# Substitutions in an antibody Fv against a staphylococcal VOC family protein

Our target is a VOC family protein from Staphylococcus auricularis. The site spans helices, strands and loops, mixing hydrophobic surface with charged side chains and exposed backbone. Every binding outcome here is computed from predicted structures, with nothing measured.

The target sequence: MESIQYFNFQKSLAALNFYEKYLGATNIKRIGGDSDMFKYLPEAYQVDEDFTFHASFEIMGQTFFCSDTMKNKRIDNSGANVTFTFDYENETERKKAIDFFNEAVEGGCEAAIPLAPTAWSKLYGLFNDPFGVTWMINAN

The starting antibody Fv: VH: QVQLQESGPGLVKPSQTLSLTCSFSGFSLSESNSRVGWIRQPSGKGLEWLAHINSADQKYYNPSLKSRLTISKDTSKNQVSLKITSVTAADTAVYFCAHAYNGVFGFDYWGQGTLVTVSS VL: DIQMTQSTSSLSASVGDRVTITCRASQSLIDFVNWYQQKPGKAVKLLIYYANDLESGVPSRFSGSGSGTDYTLTISSLQQEDFATYFCQQADPRSYTFGQGTKLEIK

A model of the two together, with the target as the first chain:
């Protein structure tokens, strides 16, 4: 049994496109509103082709899931955060984490805590993405 | 209720520095995911984005104008300022400030704009 | 450096018409495209974001569509208050580009 982070977005397709471009997302598999499964739903549940019923993707080698809400409204994802942790002495992982953080910030993510040493961590930082998800690095 | 209002000099001579201030209420730049941007519109022309600043003090500039632009904020006063150096007649425009949530949701609230004329 | 082109600068239509305004990006986008309405003497108003999501308080006769390089704004049954200038805008969080605008005039 595994635990996988599952996000709800107002528009997962927009989030997936951003994650692919700036957060290094790969292996994106999506079931959209153009899927045959929507042929059998009542008219009240009809959705646009860009509606995302389910998607999976990978960031930093970890699997994530997402889907759209059934109503258009802004979603607050700030209550559940993603943290990548590793041994600071692992140079390969440290380089990947620094590059990940820097590319995200260059892509327009808000560096709420810039990536740096802190009193509790040898390398710590967090950024908020445009979809309200918080991404964190914590290396000791 | 989100509101923004621009203030500026009205008239600026060529080669001088244009200074603009956006005063706003109904949100704070101490809140994550909020941004304030500057957009201008020359008479009879379209909209041109100039710059924006977010709560983390990250600053983004139109690449064609970047060398002449400086954006800054004063979070305690709910103000954002823009300076444009070495102005010419091409900088004559109505200047707007506007709010955005997350930058990709678009500018959902705009000020009414302030006219700045560059003339001798 | 993404350019947004609205090939039609002015469009004439009558109340009740279905109106389509187009916008083309100089390269494929990830659908961060917004539409705005501008009327003289009024604040600029956000209509559509994410290519096809309606901003709160905007009438349902407005809709957006498109992907990649081609985006459209549609008004399904034009009302008197809809005569205005309409701008598309791409929104990479680091850099924005507006189209030139399309002025919608009464026929």
């Amino acid at each position: 049994m595994e635990s996988i982070q599952y996000f709800n977005f107002q528009k997962s397709l927009a989030a997936l496109n951003f994650y692919e471009k700036y957060l290094g997302a790969t292996n994106i598999k999506r079931i959209g509103g153009d899927s045959d499964m929507f042929k059998y739903l009542p008219e009240a549940y009809q959705v646009d082709e860009d509606f995302t019923f389910h998607a999976s993707f990978e960031i930093m080698g970890q699997t994530f899931f997402c889907s759209d809400t059934m109503k258009n409204k802004r979603i607050d994802n700030s209550g559940a955060n993603v943290t990548f942790t590793f041994d600071y002495e692992n140079e390969t992982e440290r380089k990947k984490a620094i590059d990940f953080f820097n590319e995200a910030v260059e892509g327009g993510c808000e560096a709420a805590i810039p990536l740096a040493p802190t009193a509790w961590s040898k390398l710590y930082g967090l950024f908020n993405d445009p979809f309200g998800v918080t991404w964190m690095i914590n290396a000791n | 209720q989100v509101q923004l209002q621009e203030s500026g000099p009205g008239l600026v001579k060529p080669s001088q520095t244009l200074s603009l201030t956006c005063s706003f209420s109904g949100f704070s730049l101490s809140e994550s995911n909020s941004r304030v941007g500057w957009i201008r519109q020359p008479s009879g022309k379209g909209l041109e984005w100039l710059a924006h600043i977010n709560s983390a003090d990250q600053k983004y500039y139109n690449p064609s104008l970047k060398s002449r632009l400086t954006i800054s904020k004063d979070t305690s006063k709910n103000q954002v300022s823009l300076k444009i150096t070495s102005v010419t007649a091409a900088d004559t425009a109505v200047y707007f400030c506007a709010h955005a949530y997350n930058g990709v949701f678009g500018f959902d609230y705009w000020g009414q704009g302030t006219l700045v004329t560059v003339s001798s | 450096d993404i350019q947004m082109t609205q090939s039609t600068s002015s469009l004439s239509a009558s109340v009740g018409d279905r109106v389509t305004i187009t916008c083309r990006a100089s390269q494929s986008l990830i659908d961060f495209v917004n539409w705005y309405q501008q009327k003289p003497g009024k604040a600029v108003k956000l209509l559509i974001y994410y290519a096809n999501d309606l901003e709160s308080g905007v009438p349902s006769r407005f809709s957006g569509s498109g992907s990649g390089t081609d985006y459209t704004l549609t008004i399904s049954s034009l009302q008197q208050e809809d005569f205005a200038t309409y701008f598309c805008q791409q929104a990479d969080p680091r850099s924005y580009t507006f189209g030139q605008g399309t002025k919608l005039e009464i026929k």

Numbering is sequential along each chain, and the antibody's residues are labelled heavy or light. We rank each design against the parent, meaning the best design so far.

## Light Asp92Tyr

We begin in CDR-L3, where light Asp92 hydrogen-bonds to target Tyr22. When tyrosine is introduced here, predicted binding is greatly weakened. The variant cannot be placed on the target with confidence, so we can only guess that the ring is too bulky for this spot.

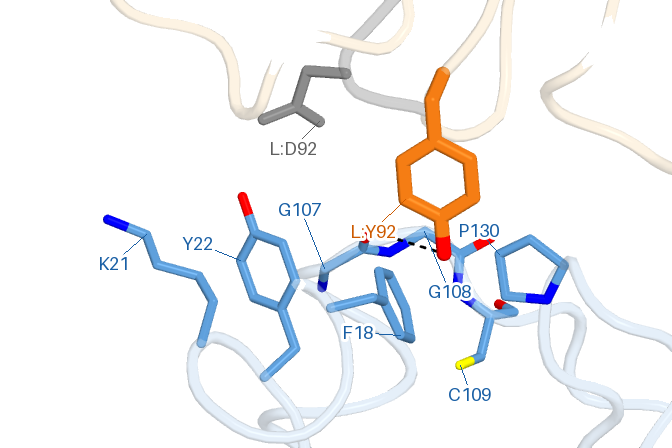
Light Asp92Tyr near target Phe18, Tyr22 and Pro130, with the old side chain gray, the new one orange and the target's residues blue. Throughout, dashed lines are the polar contacts of just the one model drawn; the text goes by what most predictions agree on, which may be fewer bonds.

## Heavy Phe105Pro

Heavy Phe105, in CDR-H3, just grazes target Gln10 and Pro130. Per the model, proline here probably lowers affinity sharply. No reliable binding geometry emerges. Since the ring makes so little contact, the likelier problem is the constraint that proline puts on the loop's backbone.

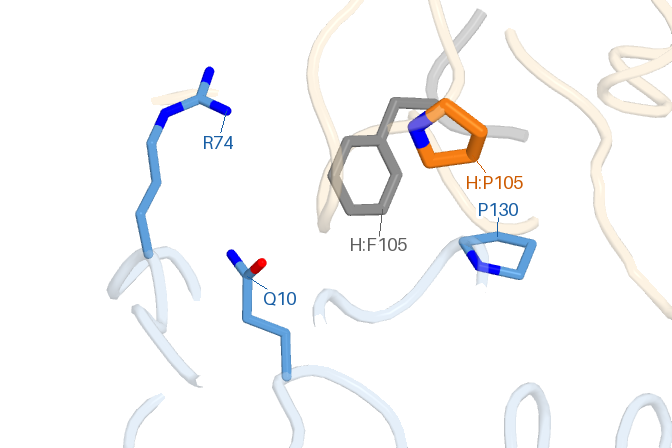
Heavy Phe105Pro, with target Gln10, Arg74 and Pro130.

## Light Phe32Leu

In CDR-L1, light Phe32 rests against Ala14 and Phe18 on a target helix. For leucine in its place, the model expects binding to rise, and this design becomes the parent.

Leucine keeps the contact with target Ala14. Nearby, light Ile30 now reaches target Leu13 and Ala14, and light Asp31 forms a salt bridge with target Lys11. Perhaps the smaller side chain lets the loop settle against the helix, outweighing losses that include the hydrogen bond from light Asp92 to target Tyr22.

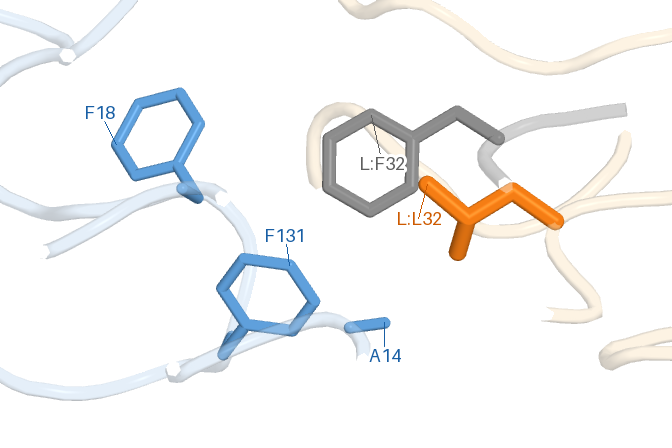
Light Phe32Leu, with target Ala14, Phe18 and Phe131.

## Heavy Gly103Pro

Back in CDR-H3, heavy Gly103 only brushes target Pro130. Versus the parent, the proline variant is predicted to be much the weaker binder. Its position on the target is uncertain. Glycine allows backbone angles that proline cannot adopt, and the loop may need them.

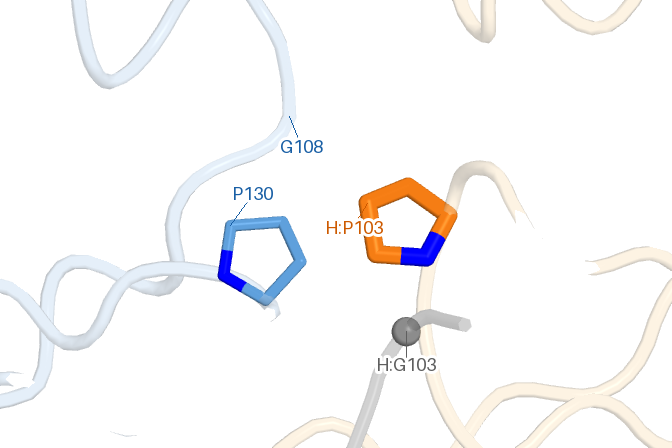
Heavy Gly103Pro, with target Gly108 and Pro130.

## Heavy Ala56His

Heavy Ala56, in CDR-H2, lies against Glu110 on a target strand. When histidine is introduced into the parent here, modelled binding is severely weakened. We have no dependable complex to inspect, but a ring may well not fit where a methyl group meets the strand.

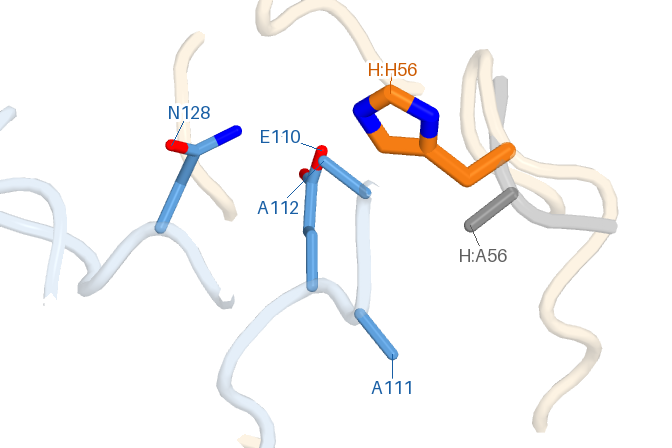
Heavy Ala56His, with target Glu110, Ala111, Ala112 and Asn128.

## Heavy Gln58Thr

In the same loop, heavy Gln58 hydrogen-bonds to the backbone of target Cys109 and Ala111. Per the model, threonine probably costs a great deal of affinity. The prediction settles on no convincing arrangement. Threonine is polar too, but it is short and branched, and presumably cannot reach the backbone as glutamine's amide does.

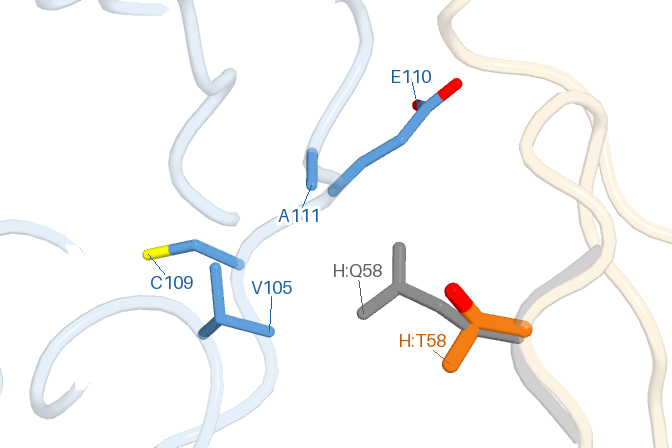
Heavy Gln58Thr overlaid on the parent's pose, with target Val105, Cys109, Glu110 and Ala111.

## Heavy Phe105Glu

We return to heavy Phe105, which in the current parent leans on target Arg74. For glutamate here, the model expects binding to rise, and we carry the substitution forward.

The glutamate forms a salt bridge with target Arg74, while heavy Asp108 gives up its own. Elsewhere, heavy Asn33 gains a hydrogen bond to the backbone of target Asp129, and light Tyr50 meets target Phe131. The aromatic ring is evidently dispensable, and this may be a better position from which to pair with the arginine's positive charge.

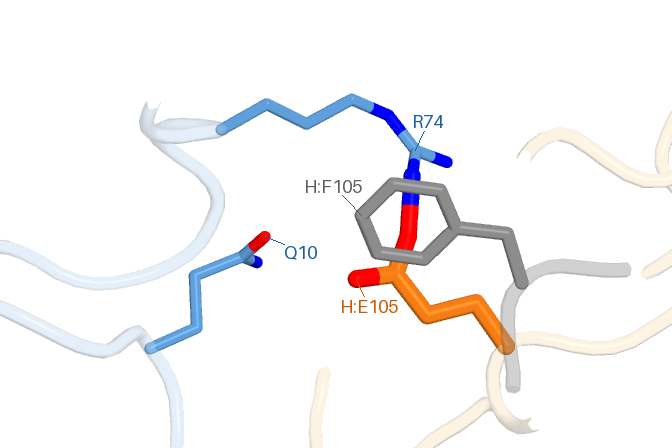
Heavy Phe105Glu, with target Gln10 and Arg74.

## Heavy Gly103Pro alongside heavy Glu105

With glutamate in the loop, heavy Gly103 has no consistent contact with the target. Versus this parent, the proline variant is expected to be the weaker binder.

This time proline sits against target Pro130, but the light chain loses contacts, including the salt bridge from its Asp31 to target Lys11. A stiffer CDR-H3 may shift how the whole Fv sits, so glycine stays.

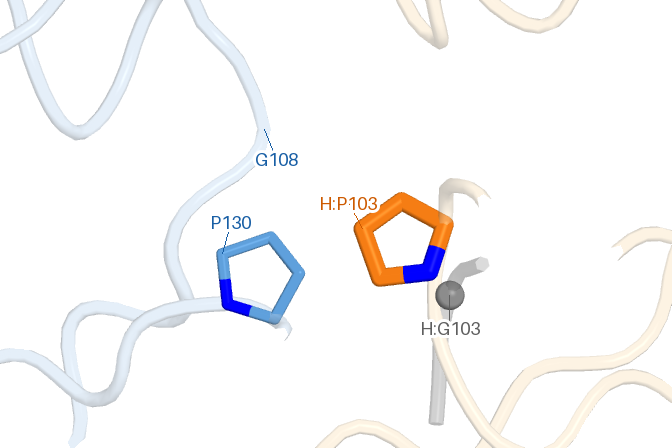
Heavy Gly103Pro in the heavy Glu105 background, with target Gly108 and Pro130.

## Heavy Ser55Arg, heavy Tyr101Trp and light Arg94Leu

Here three substitutions arrive together. Heavy Ser55 hydrogen-bonds to target Glu110, and heavy Tyr101 skims target Arg74. Light Arg94 hydrogen-bonds to target Tyr22 and the backbone of target Glu106, while lying across the target's Gly107 and Gly108. When all three are introduced, predicted binding is greatly weakened.

Heavy Arg55 makes a salt bridge with target Glu110, and heavy Trp101 presses against target Arg74. Light Leu94 still touches target Gly107, but its side chain cannot hydrogen-bond, and heavy Asn33 loses its backbone hydrogen bond to target Glu110. The lost polar contacts may outweigh the gains, though we cannot blame any one substitution.

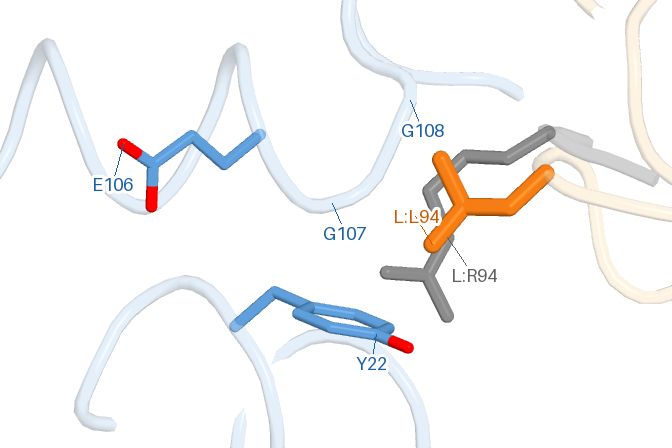
Light Arg94Leu, with target Tyr22, Glu106, Gly107 and Gly108.

## Light Tyr50Ile

Light Tyr50, in CDR-L2, nestles among target Gln10, Lys11, Ala14 and Phe131, with a backbone hydrogen bond to that lysine. Per the model, isoleucine probably lowers affinity a great deal.

Of those contacts, only the packing against target Lys11 survives. A compact, branched side chain apparently cannot cover the surface that the broad ring spans.

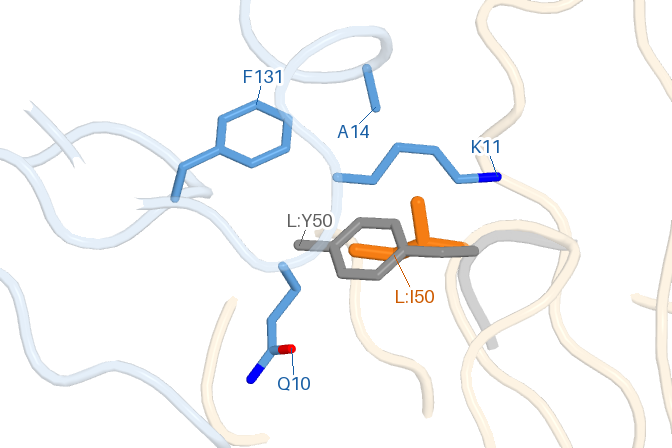
Light Tyr50Ile, with target Gln10, Lys11, Ala14 and Phe131.

## Light Arg94Lys

Now light Arg94 changes alone. Recall that it contacts target Tyr22 and the target's stretch from Glu106 to Gly108. For lysine, the model expects binding to fall.

Lysine keeps the hydrogen bond to the target's Glu106 backbone and the contact with Gly107, but loses target Tyr22 and Gly108. As the charge is unchanged, arginine's advantage probably lies in the reach and hydrogen bonding of its flat guanidinium group.

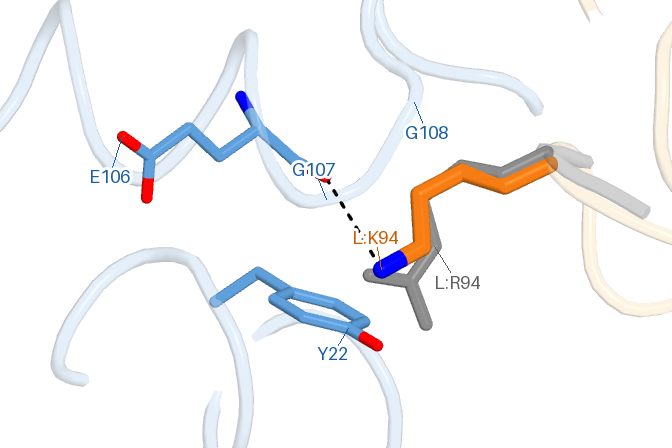
Light Arg94Lys, with target Tyr22, Glu106, Gly107 and Gly108.

## Heavy Arg35Asn, heavy Gln58Tyr and light Arg94Asn

Heavy Arg35, in CDR-H1, makes marginal contact with target Gly108. Heavy Gln58 bonds to the backbone of target Cys109 and Ala111, and light Arg94 links target Tyr22 and Glu106. Versus the parent, the triple variant is predicted to be by far the weaker binder.

There is no trustworthy complex to explain this. Replacing both the glutamine and the light-chain arginine plausibly strips away useful hydrogen bonds, but we cannot separate the three effects.

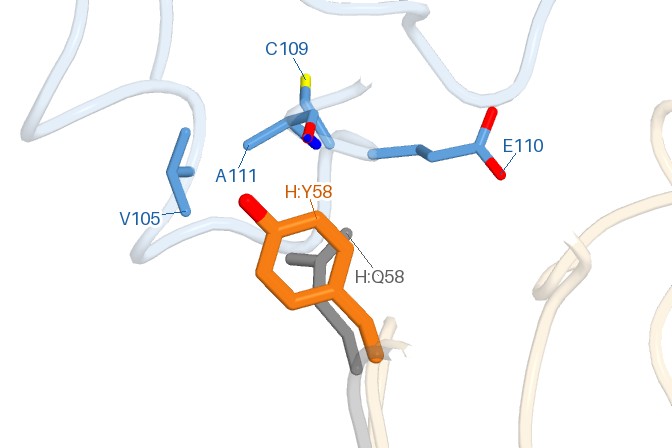
Heavy Gln58Tyr overlaid on the parent's pose, with target Val105, Cys109, Glu110 and Ala111.

## Heavy Ser32Tyr, light Leu29Val and light Val33Leu

Heavy Ser32, in CDR-H1, scarcely reaches target Glu110 and Asn128, while light Leu29 and Val33, in CDR-L1, make no lasting target contact. When these substitutions are introduced, predicted binding is improved, and all three pass into the parent.

Heavy Tyr32 lies against target Glu110 and Ala112, whereas light Val29 and Leu33 remain out of contact. Heavy Asn54 now touches target Glu110 and light Tyr49 touches target Arg74, although some polar contacts go, including the salt bridge from light Asp31 to target Lys11. The ring's cover of the strand may help, but so might a subtle reshaping of CDR-L1, so the credit belongs to the set.

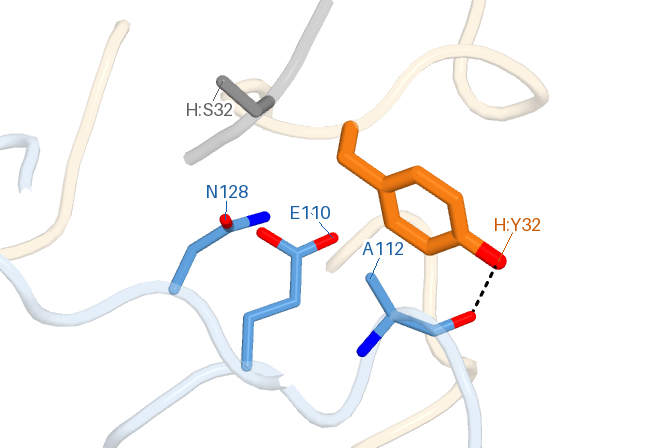
Heavy Ser32Tyr, with target Glu110, Ala112 and Asn128.

## Light Tyr49Trp

Light Tyr49, a framework residue, hydrogen-bonds to target Gln10 and rests against target Arg74. Per the model, tryptophan probably lowers affinity steeply, so the parent stands.

Tryptophan touches the same residues but loses the hydrogen bond, and the salt bridge from light Glu55 to target Arg74 disappears. The larger ring, lacking tyrosine's hydroxyl, likely disturbs this polar network.

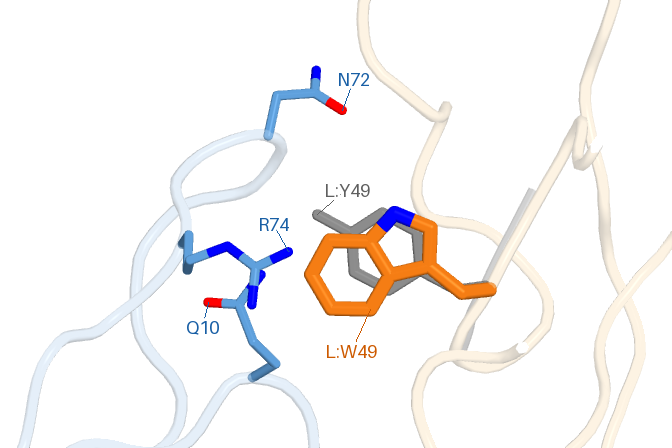
Light Tyr49Trp, with target Gln10, Asn72 and Arg74.

## The substitutions carried forward

The best design overall combines heavy Ser32Tyr and Phe105Glu with light Leu29Val, Phe32Leu and Val33Leu. It is predicted to bind far better than the starting Fv, and its interface is modelled with confidence.

Its sequence: VH: QVQLQESGPGLVKPSQTLSLTCSFSGFSLSEYNSRVGWIRQPSGKGLEWLAHINSADQKYYNPSLKSRLTISKDTSKNQVSLKITSVTAADTAVYFCAHAYNGVEGFDYWGQGTLVTVSS VL: DIQMTQSTSSLSASVGDRVTITCRASQSVIDLLNWYQQKPGKAVKLLIYYANDLESGVPSRFSGSGSGTDYTLTISSLQQEDFATYFCQQADPRSYTFGQGTKLEIK

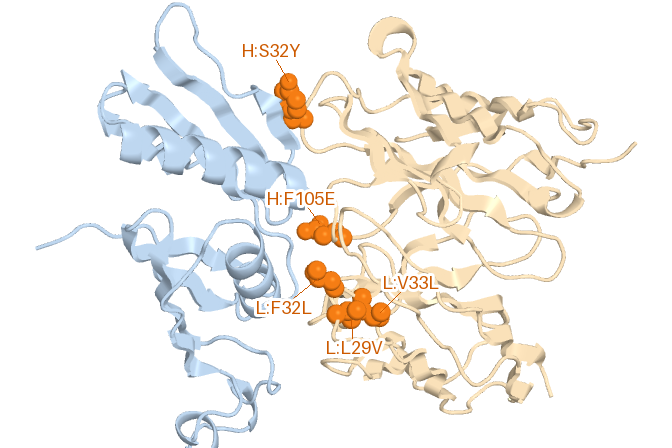
The whole final complex, with the target pale blue, the antibody pale orange and the side chains that differ from the start as orange spheres.

So what does this target want from a binder? Around target Arg74, the predictions favor acidic partners at heavy 105 and light 55, with tyrosine at light 49 bonding to target Gln10. Around target Lys11, Ala14 and Phe131, they favor tyrosine's broad ring at light 50, but leucine over phenylalanine at light 32.

They also favor long hydrogen-bonding side chains: glutamine at heavy 58 for the backbone of target Cys109 and Ala111, and arginine at light 94 for target Tyr22. Beside target Glu110, they prefer a small residue at heavy 56 and support tyrosine at heavy 32, at least in company with light Val29 and Leu33.

They argue against proline at heavy 103 or 105, against added bulk at heavy 56, light 49 or light 92, and against assuming that a similar side chain will preserve a hydrogen bond.